# Designing a minibinder for a FixG domain protein

The target is the FixG C-terminal immunoglobulin-like domain-containing protein from unclassified Chloroflexota.

Target sequence: MDPFSTEGSAGSWTVRWRITNESDRPIRLLAAQHPHSQFRTPETEIDREIAPGATADVALPVRFSESPGVVVENPFLILRFRENGDWRVLARVRVTAGKNGEPRAGDSVVQTMQKVGAAD

Starting binder: SSEEEEKRFTKDFSEANEVFDKIQKENGGDPKKVREKVLAYIAKNKLSKTARALFLIMLMHFEQEAAQQ

Folding the sequences together gives this model.
């Protein structure tokens, strides 16, 4: 539920997401990324099982070098996971550069889930 | 799915994100104007099924956040 916490220095940050499995089945988290050019993590393999109701902390390196006060409106976290096939979670959170340039997550995270490969 | 499909998805996502950001900025973040411009962009351009879906997802996310403010 809660967006990431941050540590690091200008241009190179580590953000930590708390990811909760709200289903009644285990899921296997396969990969995570931030595709946005202003808040960027290349796809990172994770390979982690999350039990029903459990929360995992996922730390991702992020390139972010905006001036204090700048807002990146539409960065997304993309999670790929396995639970009876492969799925993606697409989670949007606004990011604002803080006083020291640190990325600060907005209060609202909106997310959608989609099935991988269904369109082909 | 293949590694190539994931790379294509990521590329389509990044491209749609940049267009969406531009539309939002140009319209001052006004939800009504952003919706109109995004739908007009979809109608004007021959987008792949994936790209079209990504624009609609981004619009939905933007609108859900706006409703919470």
């Amino acid at each position: 539920m809660d967006p990431f916490s941050t540590e690091g220095s200008a241009g190179s940050w580590t953000v930590r997401w708390r990811i909760t499995n709200e289903s009644d089945r285990p899921i296997r988290l396969l990969a995570a990324q931030h595709p946005h050019s202003q808040f960027r993590t290349p796809e990172t393999e994770i390979d982690r099982e999350i039990a029903p109701g459990a929360t995992a902390d996922v730390a991702l390196p992020v390139r972010f070098s905006e001036s204090p006060g700048v807002v990146v409106e539409n960065p997304f976290l993309i999670l790929r996971f396995r639970e009876n096939g492969d799925w993606r979670v697409l989670a949007r959170v606004r990011v604002t550069a803080g006083k020291n340039g640190e990325p600060r997550a907005g209060d609202s995270v909106v997310q959608t889930m989609q099935k991988v490969g269904a369109a082909d | 799915s293949s590694e190539e499909e994931e790379k294509r998805f990521t590329k389509d996502f990044s491209e749609a994100n940049e267009v969406f950001d531009k539309i939002q900025k140009e319209n001052g973040g006004d939800p009504k104007k952003v919706r109109e411009k995004v739908l007009a962009y979809i109608a004007k351009n021959k987008l792949s099924k994936t790209a079209r879906a990504l624009f609609l997802i981004m619009l939905m996310h933007f609108e859900q956040e706006a409703a919470q403010q």

All structures and outcomes here are computed predictions, with no affinity measurements behind them.

## The aromatic centre

Problem: What does p.Phe9Trp, in helix 1, do to the starting binder?

Solution: It brings a predicted gain, and this design becomes the reference. Phe9 rests against target Arg88 and Gln114. The larger Trp9 keeps Arg88, reaches Ile78 and Leu90, and hydrogen-bonds to Gln114, probably covering this hydrophobic patch more fully.

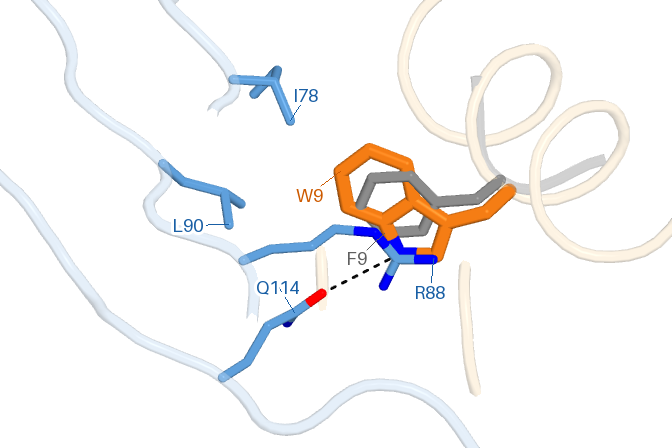
The p.Phe9Trp change, old side chain gray and new orange, with target Ile78, Arg88, Leu90 and Gln114 in blue. The close-ups each come from a single predicted structure, whose polar contacts are dashed; only those that persist from model to model count as bonds in the text.

Problem: What if the reversal p.Trp9Phe accompanies p.His61Met in helix 3?

Solution: Predicted binding is about level, so the reference stays. Phe9 gives up target Leu90. Met61 retains target Phe76, Val110 and Gln111, but lacks histidine's Arg92 contact and hydrogen bonds to Thr112 and the Val110 backbone. Methionine may offset the reversal, though it is not tested alone.

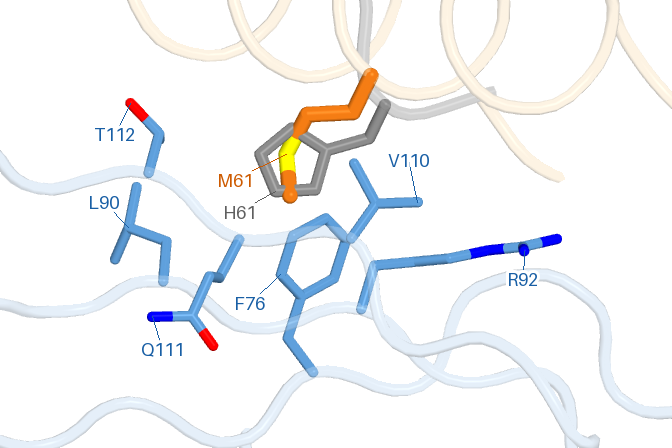
Binder p.His61Met amid target Phe76, Arg92, Val110, Gln111 and Thr112.

## The polar stretch of helix 1

Problem: How does the longer amide of p.Asn17Gln fare?

Solution: The result is a predicted loss. Like asparagine, Gln17 hydrogen-bonds to the backbone of target Asn74, and it also meets His36. These contacts do not explain the loss.

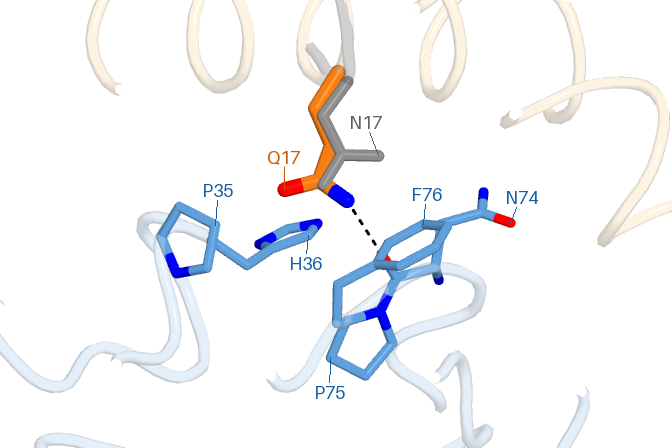
Binder p.Asn17Gln near target His36, Asn74 and Phe76.

Problem: What follows from p.Gln24Ile?

Solution: A large predicted loss follows. Ile24 still touches target Glu73 but cannot make glutamine's hydrogen bonds to Glu73 and Asn74. Binder Asp21 also loses its bond to Asn74, suggesting that this target loop prefers a polar neighbour.

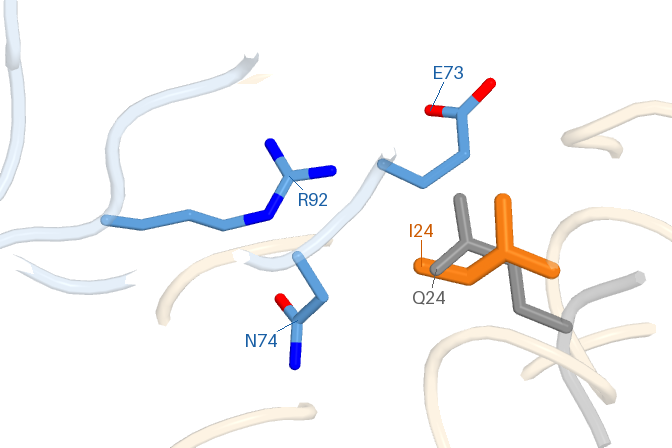
Target Glu73, Asn74 and Arg92 around p.Gln24Ile.

## Helix 3 and the neighbouring polar contacts

Problem: How do p.Met58Ile and p.Glu65Leu work together in helix 3?

Solution: Together they give a predicted loss. Ile58 keeps methionine's contact with target Phe76, while Leu65 trades salt bridges with target Arg92 and Arg94 for packing against Arg92 and Val110. Either change could be responsible.

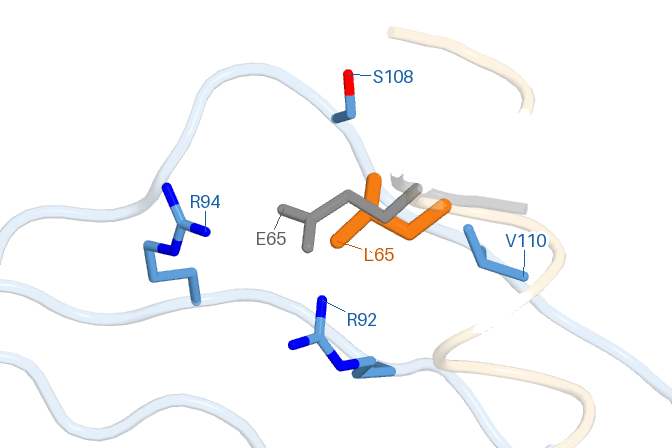
Binder p.Glu65Leu beside target Arg92, Arg94 and Val110.

Problem: What happens with p.Met58Ala?

Solution: The predicted loss is large. Ala58 still touches target Phe76, but a methyl group presumably covers much less of the ring than methionine does. Binder Trp9 also loses its Leu90 contact and Gln114 hydrogen bond on the target.

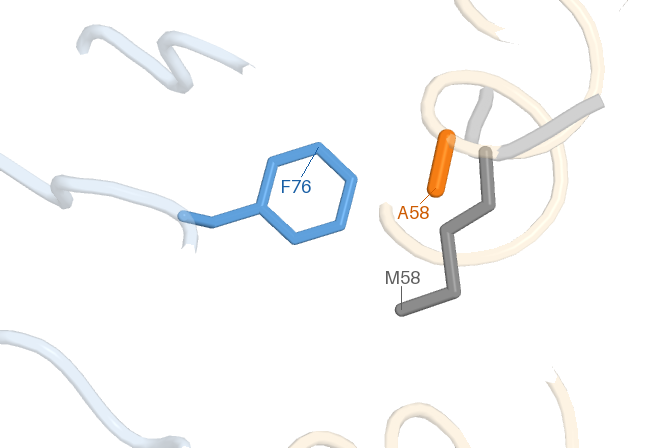
Target Phe76 facing p.Met58Ala.

Problem: Does p.Asn17Val suit helix 1?

Solution: It produces a predicted loss. Val17 lies against target His36 and Asn74 but cannot hydrogen-bond to the Asn74 backbone. Nonpolar contact appears not to replace what the amide supplies.

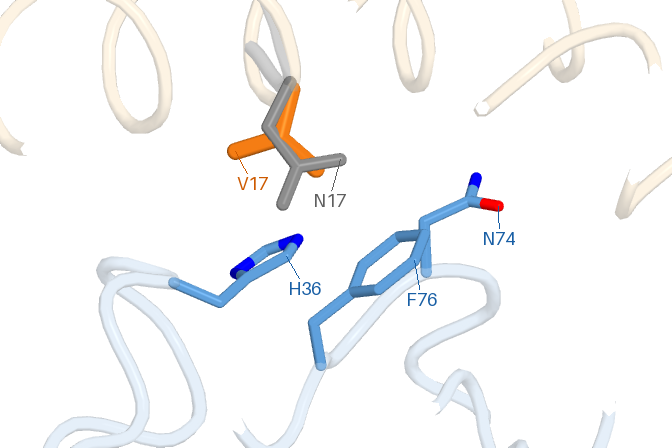
Binder p.Asn17Val with target His36, Asn74 and Phe76.

Problem: Does shortening a helix 3 side chain through p.Ile57Val matter?

Solution: The prediction is essentially unchanged, and Ile57 stays. Isoleucine sits against target Leu90, whereas valine only grazes Leu90 and Thr112. Binder His61 gains a hydrogen bond to the Leu90 backbone, which may compensate.

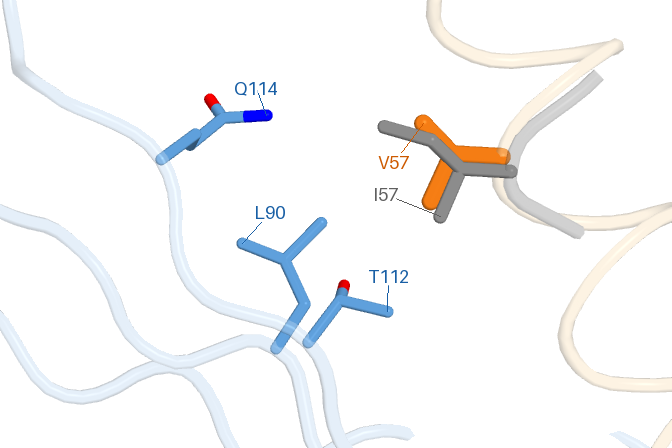
Target Leu90, Thr112 and Gln114 around p.Ile57Val.

Problem: What does the charge reversal p.Glu65Lys do?

Solution: This round ends in a predicted loss. Salt bridges to target Arg92 and Arg94 give way to a hydrogen bond with Ser108. A positive side chain is probably unwelcome beside these arginines.

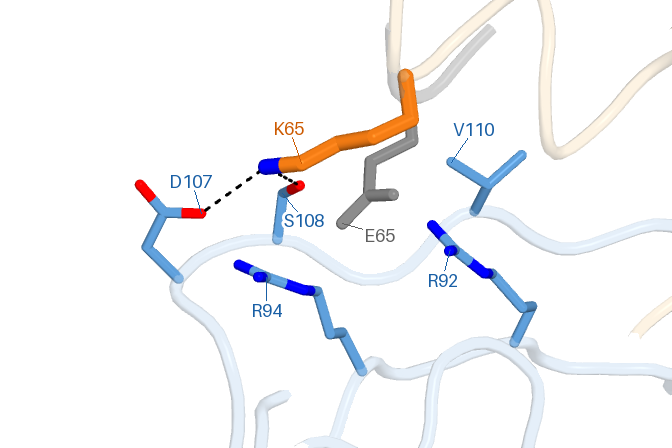
Binder p.Glu65Lys near target Arg92, Arg94 and Ser108.

Problem: How does p.Asn17Asp, similar in shape, compare?

Solution: It shows a predicted loss. Asp17 merely brushes target His36, Asn74 and Phe76, and its carboxylate cannot donate a hydrogen bond as the amide can. That may be why the bond to the Asn74 backbone disappears.

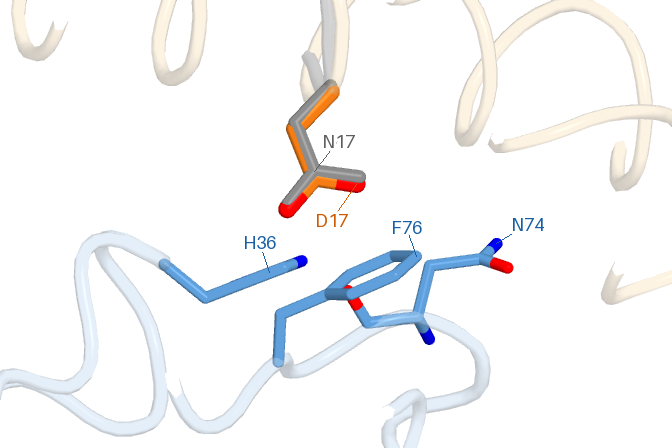
Target His36, Asn74 and Phe76 around p.Asn17Asp.

Problem: What comes of combining p.Asn17Val and p.Gln24Leu?

Solution: The pair incurs a large predicted loss. Val17 touches target His36 and Leu24 touches Glu73, but the amides' hydrogen bonds to Glu73 and Asn74 vanish. Since Val17 alone costs less, Leu24 probably adds to the damage, echoing Ile24.

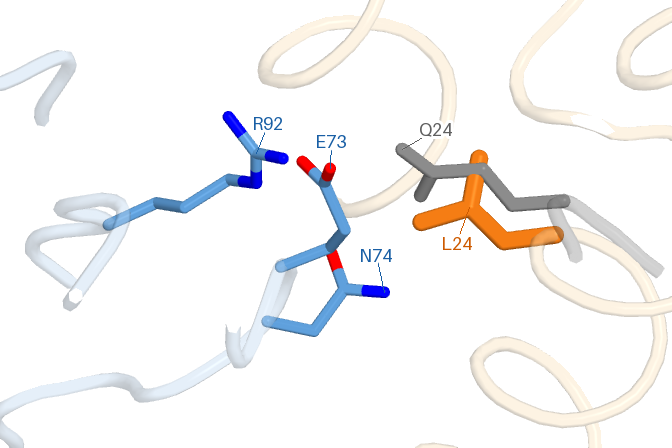
Binder p.Gln24Leu beside target Glu73, Asn74 and Arg92.

Problem: What if p.Asp21Asn removes a charge from helix 1?

Solution: A predicted loss results. Asn21 preserves the hydrogen bonds to target His36 and Asn74, while its packing shifts from His36 to Asn74. Charged aspartate may be the better acceptor, but the contacts alone do not settle this.

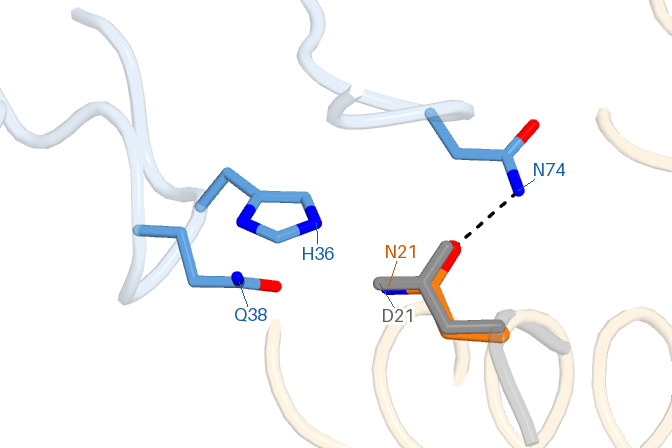
Target His36, Gln38 and Asn74 around p.Asp21Asn.

Problem: How does helix 3 respond to p.Met58Phe?

Solution: Predicted binding holds steady, and Met58 is retained. Either side chain leans on target Phe76. Set beside alanine, this suggests that hydrophobic bulk matters here, while the effect of branched isoleucine remains unresolved.

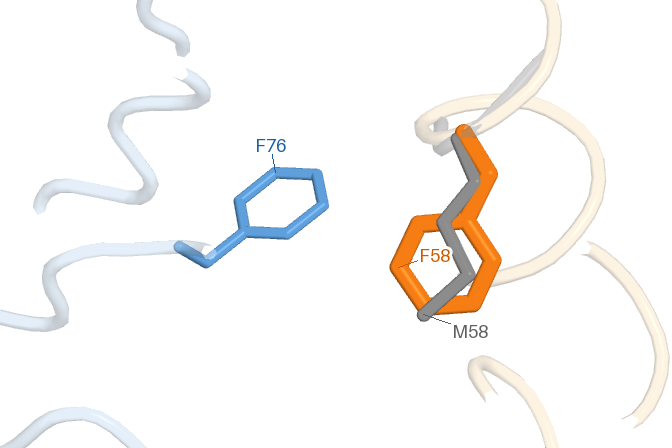
Binder p.Met58Phe next to target Phe76.

Problem: What is the effect of p.Asn17Ser with p.Glu65Tyr?

Solution: They deliver a predicted gain, and both enter the reference. Ser17 loses the backbone bond to target Asn74 and only skims that residue and His36. Tyr65 replaces the salt bridges by lying against target Arg92 and Arg94, with a hydrogen bond to Arg94. Aromatic rings often pair well with arginine, but neither change is isolated, so neither can take the credit.

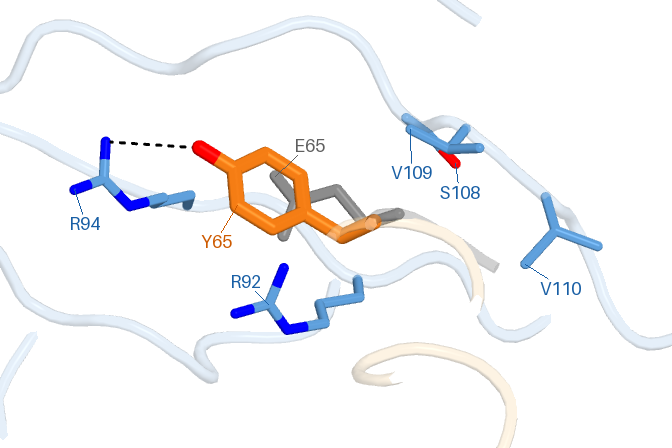
Binder p.Glu65Tyr among target Arg92, Arg94, Val109 and Val110.

## Along both contact helices

Problem: Does p.Ala53Glu, in helix 3, make a difference?

Solution: It yields a predicted gain and is carried forward. Ala53 has no lasting target contact, and Glu53 scarcely reaches target Gln114. Elsewhere, binder Tyr65 picks up target Val109, and binder Trp9 loses its Gln114 bond. The contacts offer no clear explanation.

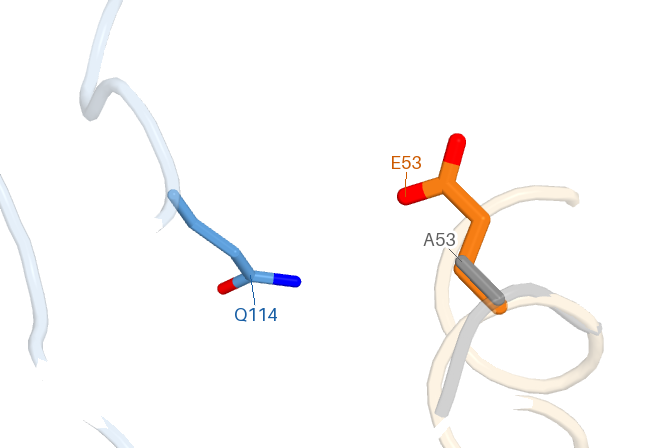
Target Gln114 near p.Ala53Glu.

Problem: How do p.Thr10Gln in helix 1 and p.His61Tyr in helix 3 fare together?

Solution: They cause a large predicted loss. In the reference, Thr10 hydrogen-bonds to target Gln33, while His61 nestles among target Phe76, Ala91, Arg92, Val110 and Gln111 and bonds to Thr112. The variant cannot be placed reliably, so its contacts are unknown. Either larger side chain might crowd its site.

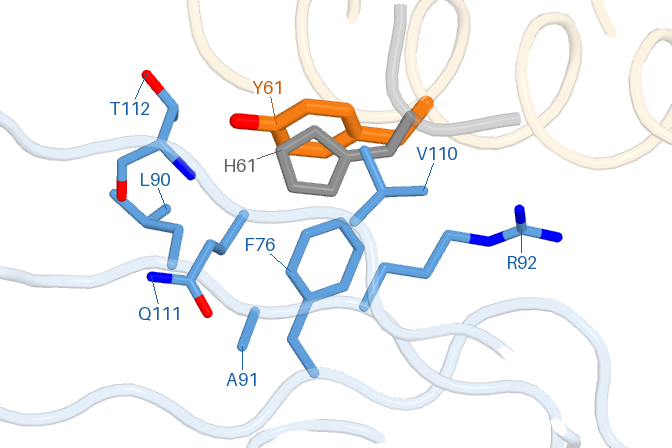
Binder p.His61Tyr amid target Phe76, Ala91, Arg92, Val110, Gln111 and Thr112.

Problem: What does p.Asp21Pro do in helix 1?

Solution: The outcome is a large predicted loss, with no trustworthy model of the complex. Proline cannot reproduce aspartate's hydrogen bonds to target His36 and Asn74. Lacking a backbone amide hydrogen, it may also distort the helix.

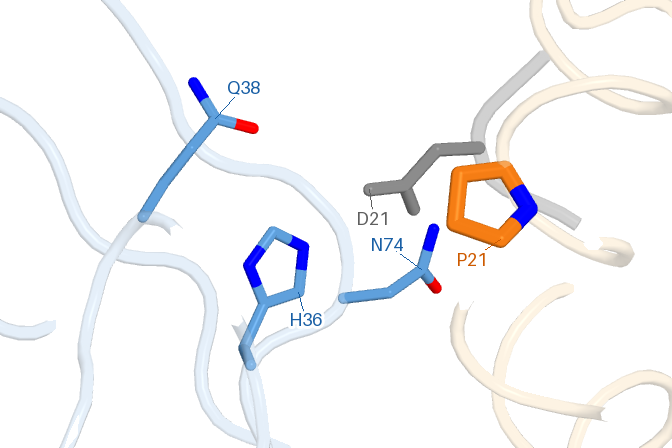
Target His36, Gln38 and Asn74 around p.Asp21Pro.

## The whole interface

The best design carries p.Phe9Trp, p.Asn17Ser, p.Ala53Glu and p.Glu65Tyr, for a large predicted gain over the start and a confidently modelled interface.

Final binder: SSEEEEKRWTKDFSEASEVFDKIQKENGGDPKKVREKVLAYIAKNKLSKTARELFLIMLMHFEQYAAQQ

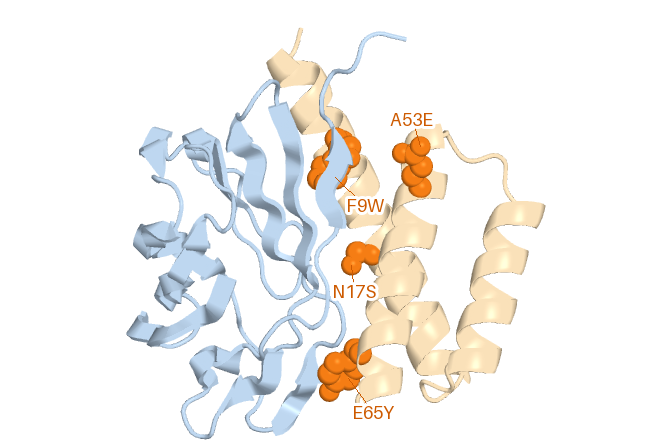
The final complex, target pale blue and binder pale orange, with side chains that differ from the start as orange spheres.

The predictions favor bulky hydrophobic groups over target Phe76, Ile78 and Leu90: binder Trp9, the unvaried Phe13, and methionine or phenylalanine at 58, supported by isoleucine or valine at 57. Binder His61 fills the adjoining site, where methionine may also serve.

Around this centre, they favor binder Asp21 and Gln24 facing target His36, Glu73 and Asn74. Binder Thr10 keeps its bond to target Gln33, and binder Glu6 its salt bridges to target Arg80 and Arg88. Binder Tyr65 against target Arg92 and Arg94 is favored together with binder Ser17, and binder Glu53 helps for unclear reasons.

On the binder, the predictions argue against glutamine, valine or aspartate at 17, asparagine or proline at 21, aliphatic residues at 24, alanine at 58 and lysine at 65, as well as pairing Ile58 with Leu65 or Gln10 with Tyr61.